User: How can an antibody grip a site that mixes acidic and basic side chains with a small hydrophobic patch? The target is the toxin HicA from Sphingomonadales.

Target sequence: MTKIGKLYASVLTNPGGTLNFRDFERLVLAAGFVLMRIRGSHRAYRHAAADRLLVIQPRGKEAKPYQVREFLDMIEEYQLTVED

Starting antibody Fv: VH: EVQLQESGPSLVKPSQTLSLTCSVTGDSVTRKSWSWIRKFPGNKLEYMGYIFLRGGTFYHPSLKSRISITRDTSKNQYYLQLNSVTTEDTATYYCASRSLSVWGAGTTVTVSS VL: DIVLTQSPATLSVTPGDSVSLSCRASQSIGYQLHWYQQKSHESPRLLIKYASTRESGIPSRFSGSGSGTDFTLSINSVETEDFGMYFCQQSFDDVGTFGGGTKLEIK

Predicted complex (target, then binder):
Amino acid sequence: MTKIGKLYASVLTNPGGTLNFRDFERLVLAAGFVLMRIRGSHRAYRHAAADRLLVIQPRGKEAKPYQVREFLDMIEEYQLTVED
Amino acid sequence: EVQLQESGPSLVKPSQTLSLTCSVTGDSVTRKSWSWIRKFPGNKLEYMGYIFLRGGTFYHPSLKSRISITRDTSKNQYYLQLNSVTTEDTATYYCASRSLSVWGAGTTVTVSS
Amino acid sequence: DIVLTQSPATLSVTPGDSVSLSCRASQSIGYQLHWYQQKSHESPRLLIKYASTRESGIPSRFSGSGSGTDFTLSINSVETEDFGMYFCQQSFDDVGTFGGGTKLEIK
């Protein structure tokens, strides 16, 4: 299993767990999102299949759990695939 | 299209366990996260909890000592168990997707002697 | 716990009126706020997700706005089919909570 595959599997097991923000961004990119803009600490991502942006920002070095849950909801809603 | 249908008893005695089934059609129970919601008399809604794609569960803090949400992939169903019920658990119970975009029709459960 | 306070509790209007329903969160929840309609004897229906994104199939007369703590559901030119209960719900917590609801009724 690749590094991205292991990371995704761990998030699917415990979406409320601790996740490094850079690792979260790696998952977002691996799901096919494209960074549209950065404003301060906010990063806005777009996916061709989605009708809304995913806007994420770190809390220190960590991802915010509710943003990880929103990312997973978008994967479900738009039937996205995480490349590993 | 995804459809959800609740089934189970309409009457449960105090101190017993309430057990409800949600039958899922049009999608696999393992492809989404699934939830239970209840509506009390007086139009008050409570998000009870959900079961996540890999089987992890998240429960409302007020219920976590009495609630269990499980699933059976072979039957394409997921379940609610609520232990030690009281009359305050009388409500209409809904199954729904975790994002609450798809809802079942609801089933009314009365807790009474 | 995050408390969602909806106001007004009841809103009486004539079809054709435009209205705004308020939901206020006890702490900032970003855009993690969703709106539902529930008519008598029906299950809730998702209207607006993530504060402002209309769910597929929802009429354009429904719109949502706000972020942080103050959120608004707007209905432009209320139709007779719009009367019923409206709930907000937050997804900021692992298990989110609902507001107390606003009843939209015919004047």

Advisor: It has to match charges, cover the patch and replace the hydrogen bonds that polar groups lose on leaving water. Structures and outcomes here are all computed, with no affinity measured. Numbering runs sequentially along each chain, and the parent sequence is the best design so far.

User: The first trial changes heavy-chain glycine 56, which has no steady contact, to asparagine, and light-chain phenylalanine 92 to tyrosine. Phe92 lies against target Tyr66, its backbone hydrogen-bonded to target Arg69. How does the interaction change?

Advisor: The predicted interaction is enhanced, and both mutations enter the parent sequence. Tyr92 keeps those contacts and Asn56 grazes target Thr13 and Pro15, while light-chain Tyr50 and Ser91 each lose a hydrogen bond. The contacts don't clearly explain the gain, and neither mutation can be credited alone.

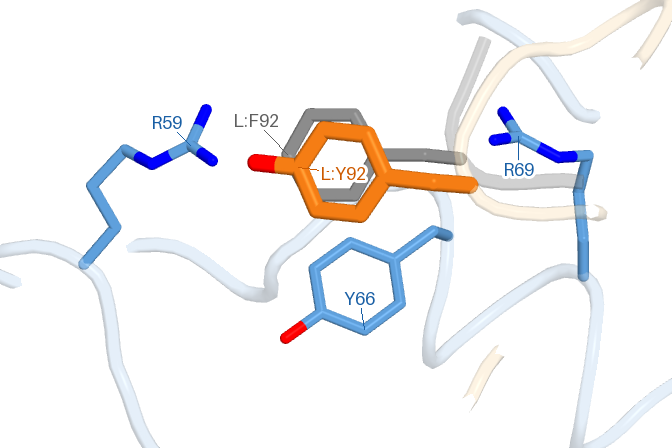
Light-chain phenylalanine 92 (gray) to tyrosine (orange), with target Arg59, Tyr66 and Arg69 (blue). In every panel, a dashed line is a polar contact in that particular model; the text counts only contacts that most of the models share.

User: Heavy-chain Lys32 brushes target Glu76. What happens to binding with lysine 32 to asparagine?

Advisor: Predicted binding decreases sharply, leaving no reliable pose. A positive charge may help near that glutamate, though so light a contact hardly explains the drop.

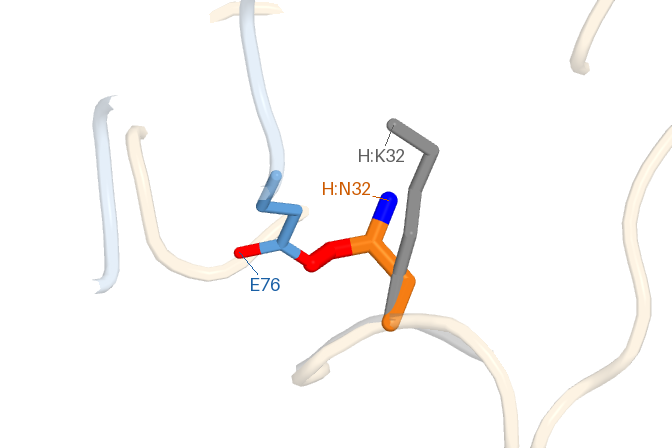
Heavy-chain lysine 32 to asparagine, with target Glu76.

User: Does changing that same lysine 32 to glycine gain or lose affinity?

Advisor: It loses predicted affinity, though less severely. Gly32 makes no steady contact, and heavy-chain Ser33 and Leu53 lose contacts with target Glu76, despite gains elsewhere. Lysine may help settle these loops around Glu76.

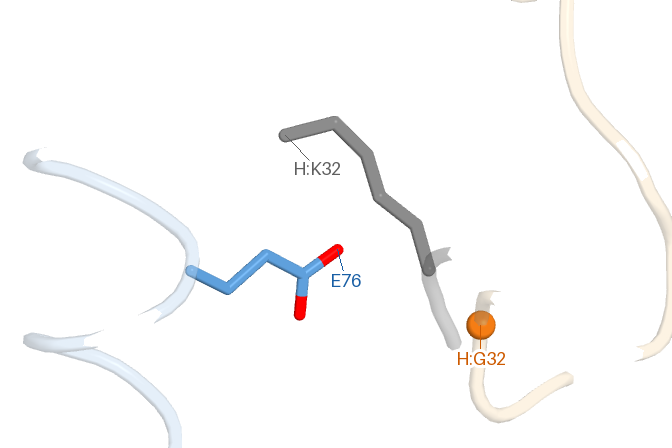
Heavy-chain lysine 32 to glycine, with target Glu76.

User: Light-chain Tyr50 rests against target Arg52 and Glu70. How does tyrosine 50 to asparagine alter the interaction?

Advisor: The modelled interaction is greatly diminished, and the pose becomes uncertain. A small amide probably cannot replace the ring's broad surface.

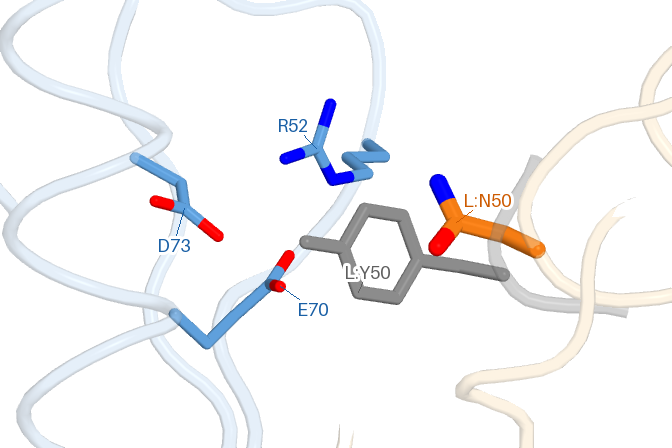
Light-chain tyrosine 50 to asparagine, with target Arg52, Glu70 and Asp73.

User: Heavy-chain Tyr50 grazes target Arg69, and heavy-chain Arg98, also near Arg69, forms a salt bridge with target Asp73. What follows from tyrosine 50 to leucine plus arginine 98 to leucine?

Advisor: Predicted binding decreases steeply, with no dependable pose. Leaving Asp73 without its partner is a plausible cause, but either mutation could be responsible.

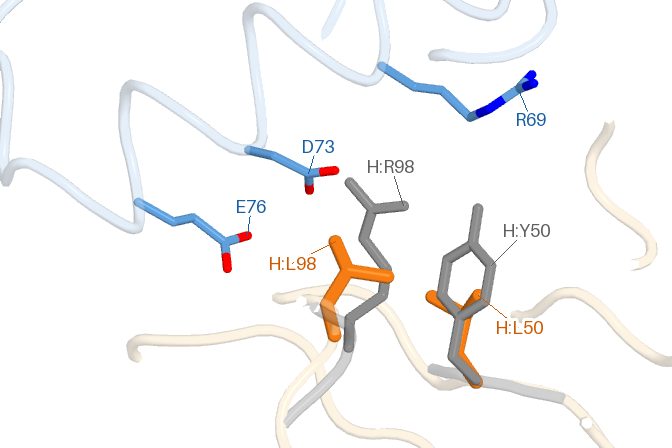
Heavy-chain arginine 98 and tyrosine 50 to leucine, overlaid on the parent pose, with target Arg69, Asp73 and Glu76.

User: Heavy-chain Phe52 covers target Leu12, Pro15 and Leu72. Does phenylalanine 52 to asparagine gain or lose affinity?

Advisor: It loses much of its predicted affinity and has no convincing pose. A short polar side chain presumably covers this hydrophobic patch poorly.

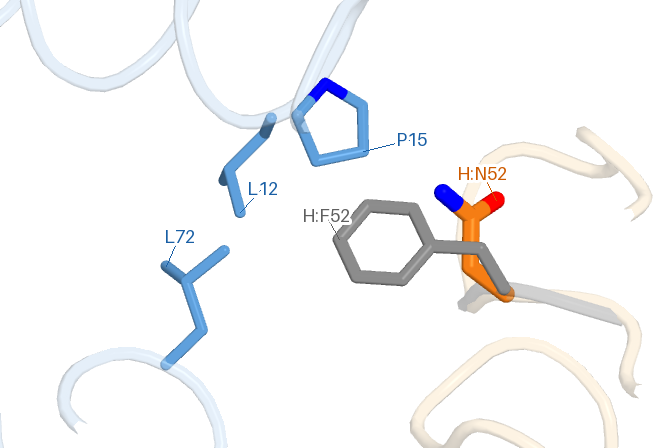
Heavy-chain phenylalanine 52 to asparagine, overlaid on the parent pose, with target Leu12, Pro15 and Leu72.

User: Light-chain Thr53 sits against target Arg52. What does threonine 53 to glutamate do to the interaction?

Advisor: The computed interaction is greatly diminished, with no trustworthy pose. Glutamate might seem to suit an arginine, but the longer side chain may not fit, and target Asp51 is also nearby.

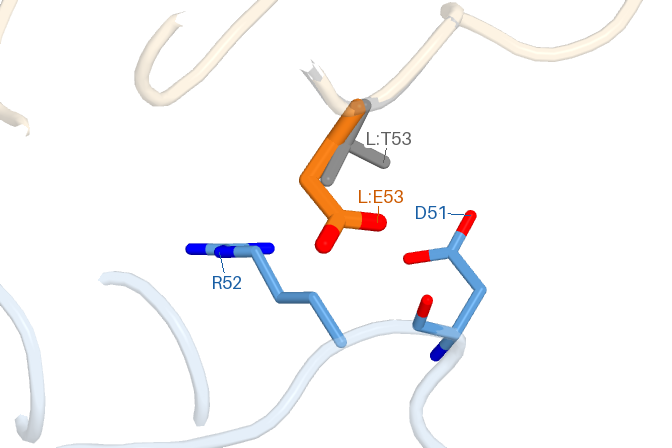
Light-chain threonine 53 to glutamate, overlaid on the parent pose, with target Asp51 and Arg52.

User: In the light chain, Tyr50 contacts target Arg52 and Glu70, and Glu55 lies near the like-charged target Glu77. What happens with tyrosine 50 to lysine plus glutamate 55 to isoleucine?

Advisor: Predicted binding decreases heavily, and the pose is unresolved. Losing the ring again may outweigh any relief of repulsion, though the two effects aren't separated.

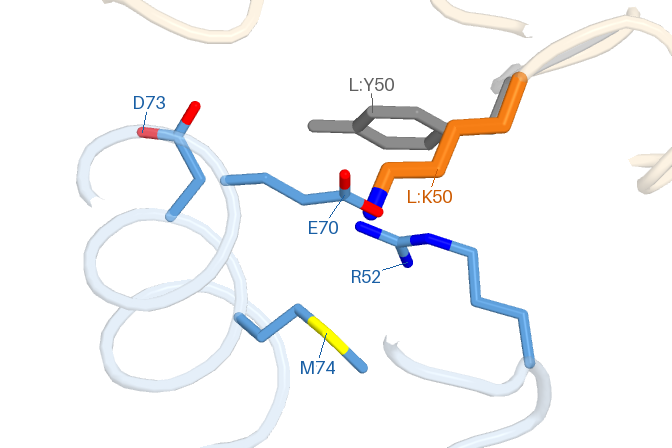
Light-chain tyrosine 50 to lysine, overlaid on the parent pose, with target Arg52, Glu70, Asp73 and Met74.

User: Light-chain Asp94 forms a salt bridge with target Arg69. Does aspartate 94 to phenylalanine gain or lose affinity?

Advisor: It loses predicted affinity by a wide margin, without a reliable pose. The bulky ring may crowd this spot.

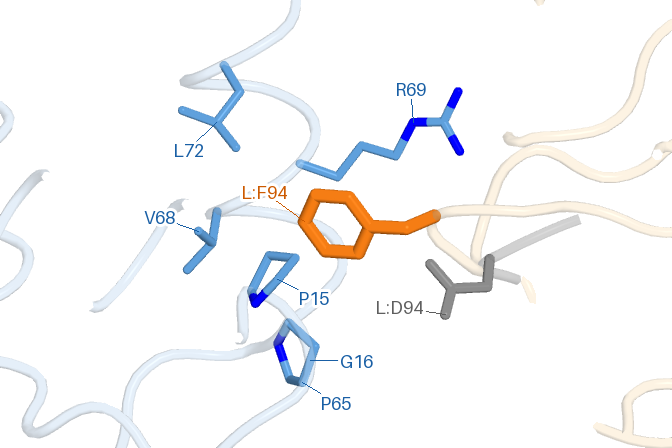
Light-chain aspartate 94 to phenylalanine, with target Pro15, Gly16, Pro65, Val68, Arg69 and Leu72.

User: Take the light-chain residues touching target Arg52 and Arg69 together: threonine 53 to leucine and aspartate 94 to threonine. How does the interaction respond?

Advisor: The predicted interaction is much diminished, and no pose is credible. Leucine, like glutamate, may be too large at 53, but this trial alone cannot assign the loss.

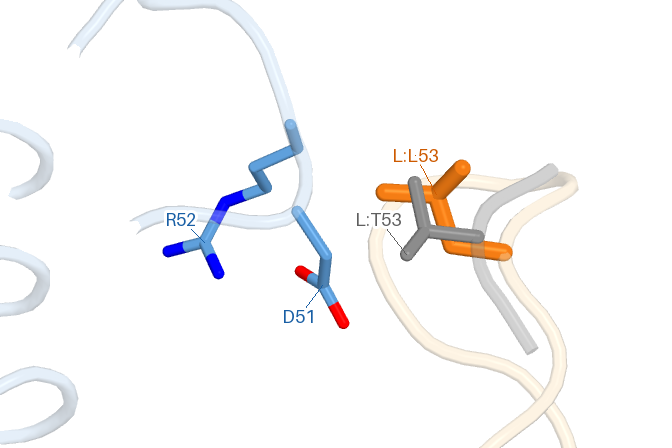
Light-chain threonine 53 to leucine, with target Asp51 and Arg52.

User: Light-chain Gly30 has no steady contact. What happens to binding with glycine 30 to aspartate?

Advisor: Predicted binding increases, and this mutation joins the parent sequence. Asp30 lies against target Tyr66 and hydrogen-bonds to it, probably helping by adding a polar partner where glycine offers no side chain.

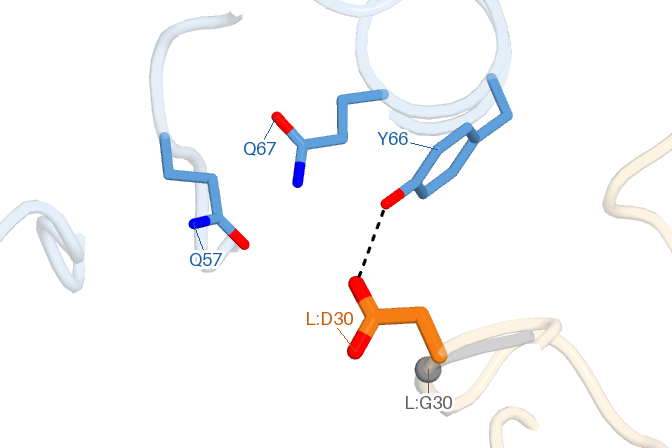
Light-chain glycine 30 to aspartate, with target Gln57, Tyr66 and Gln67.

User: Heavy-chain Arg31 grazes target Glu76, and light-chain Ser91 grazes target Tyr66 and Arg69. Do arginine 31 to glutamine and serine 91 to threonine together gain or lose affinity?

Advisor: Neither; predicted affinity is about unchanged, so the parent sequence stays. Gln31 has no steady contact, and the Thr91 backbone hydrogen-bonds to Arg69. These side chains may be peripheral, or their effects may cancel.

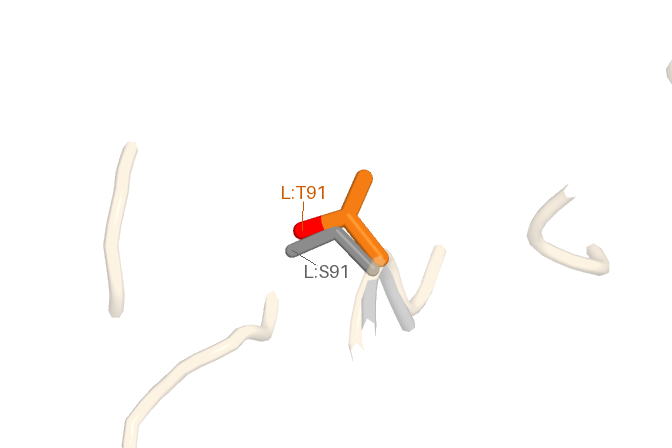
Light-chain serine 91 to threonine, with no target residue close enough to draw.

User: Light-chain Asp94 still lies against target Arg69 in a salt bridge. How does aspartate 94 to threonine alone alter the interaction?

Advisor: It leaves the predicted interaction essentially unaltered and is not kept. Thr94 only brushes Arg69, but heavy-chain Asn56 gains a hydrogen bond to the target Thr13 backbone, and heavy-chain Arg98 a salt bridge with target Glu76, perhaps compensating. This points to Leu53 in the earlier pair, although the parent sequence has since changed.

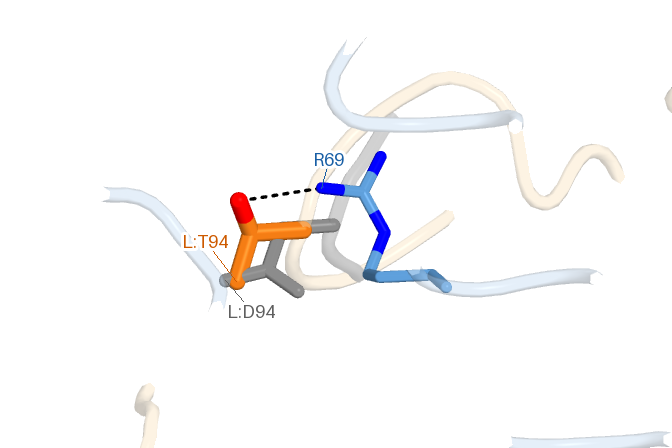
Light-chain aspartate 94 to threonine, with target Arg69.

User: Light-chain Tyr31 hydrogen-bonds to target Glu70 and the Val55 backbone, while light-chain Tyr50 contacts target Arg52 and Glu70. What happens with tyrosine 31 to glycine plus tyrosine 50 to arginine?

Advisor: Predicted binding decreases. Gly31 has no steady contact, Arg50 sits near the like-charged Arg52, and heavy-chain Lys32 and Ser33 lose their hydrogen bonds to target Glu76. New contacts, including a salt bridge from light-chain Asp30 to target Lys64, apparently fail to compensate.

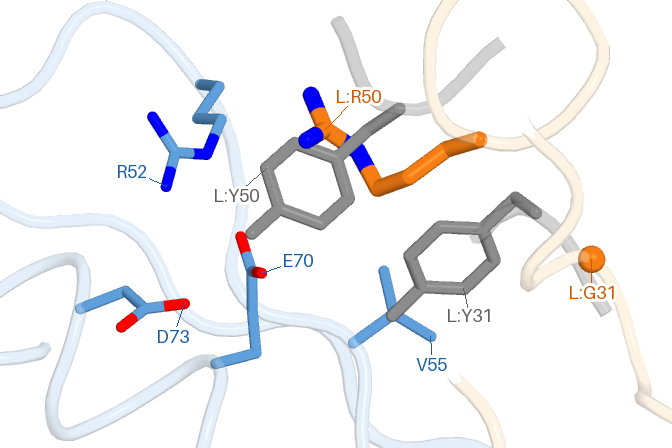
Light-chain tyrosine 50 to arginine and tyrosine 31 to glycine, with target Arg52, Val55, Glu70 and Asp73.

User: Heavy-chain Ser28 makes no steady contact. Does serine 28 to leucine gain or lose affinity?

Advisor: Neither; computed affinity barely moves, and serine stays. Leucine makes no steady contact either, so the position probably lies outside the interface.

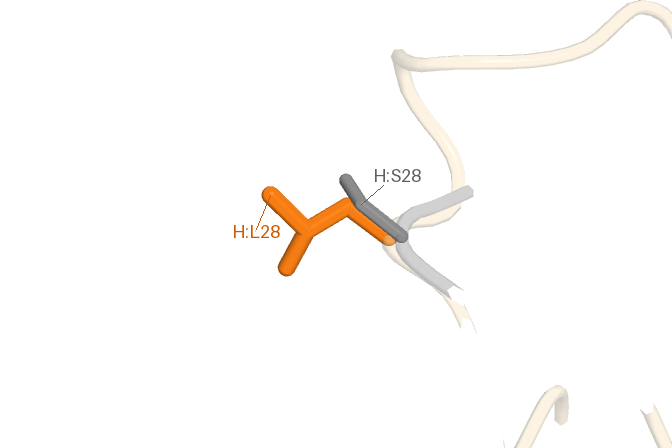
Heavy-chain serine 28 to leucine, with no target residue close enough to draw.

User: In the light chain, Arg54 has no steady contact and Asp94 pairs with target Arg69. How does arginine 54 to leucine plus aspartate 94 to threonine affect the interaction?

Advisor: The modelled interaction is nearly unaltered, and neither mutation is kept. Leu54 grazes target Asp51, and the other contacts shift as with Thr94 alone, suggesting that position 54 contributes little.

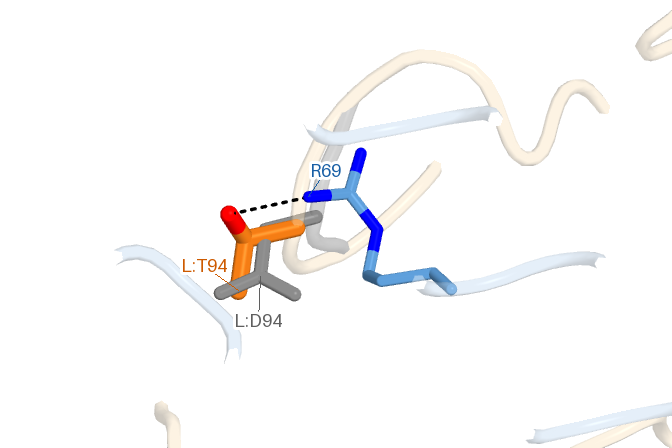
Light-chain aspartate 94 to threonine, with target Arg69.

User: Heavy-chain Leu53 rests against target Glu76, and light-chain Asp93 brushes target Arg69. What happens with leucine 53 to valine plus aspartate 93 to glutamate?

Advisor: Predicted binding stays roughly put, as does the parent sequence. Val53 lightly touches target Leu12 and Glu76, and Glu93 still brushes Arg69. Both mutations conserve the chemistry, which may explain the tolerance.

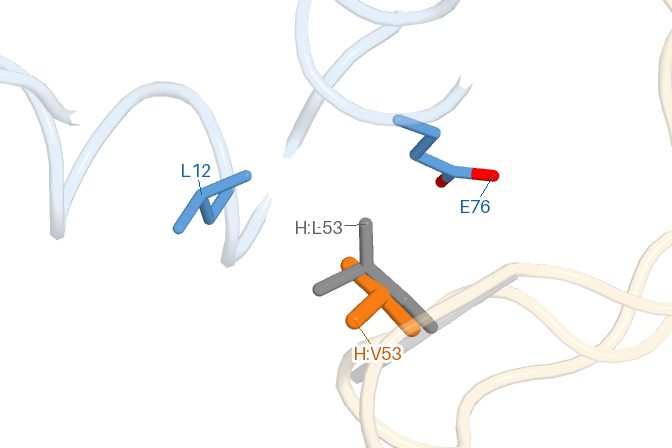
Heavy-chain leucine 53 to valine, with target Leu12 and Glu76.

User: Which design is best overall?

Advisor: The one carrying heavy-chain glycine 56 to asparagine, light-chain phenylalanine 92 to tyrosine and light-chain glycine 30 to aspartate. It is predicted to bind far better than the start, with a confidently modelled interface.

Final sequence: VH: EVQLQESGPSLVKPSQTLSLTCSVTGDSVTRKSWSWIRKFPGNKLEYMGYIFLRGNTFYHPSLKSRISITRDTSKNQYYLQLNSVTTEDTATYYCASRSLSVWGAGTTVTVSS VL: DIVLTQSPATLSVTPGDSVSLSCRASQSIDYQLHWYQQKSHESPRLLIKYASTRESGIPSRFSGSGSGTDFTLSINSVETEDFGMYFCQQSYDDVGTFGGGTKLEIK

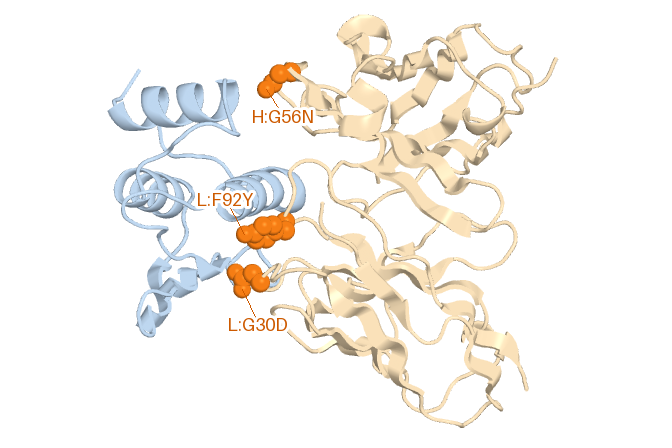
The final complex, with the target pale blue, the binder pale orange and the changed side chains as orange spheres.

User: What does this target want from a binder?

Advisor: In the heavy chain, the predictions favor aromatic Phe52 over the target's Leu12, Pro15 and Leu72, and Lys32 with hydrogen-bonding Ser33 at target Glu76. Positive Arg98 opposite target Asp73 probably matters too, though it is never changed alone.

In the light chain, they favor the Tyr50 ring and compact Thr53 against target Arg52, Asp30 and Tyr92 around target Tyr66, and hydrogen bonds from Tyr31 and Gln32 to target Glu70. Position 94, beside target Arg69, accepts aspartate or threonine, so its salt bridge appears replaceable.

They disfavor trading heavy-chain Phe52 or light-chain Tyr50 for non-aromatic polar residues, shortening heavy-chain Lys32, and adding bulk at light-chain positions 53 and 94.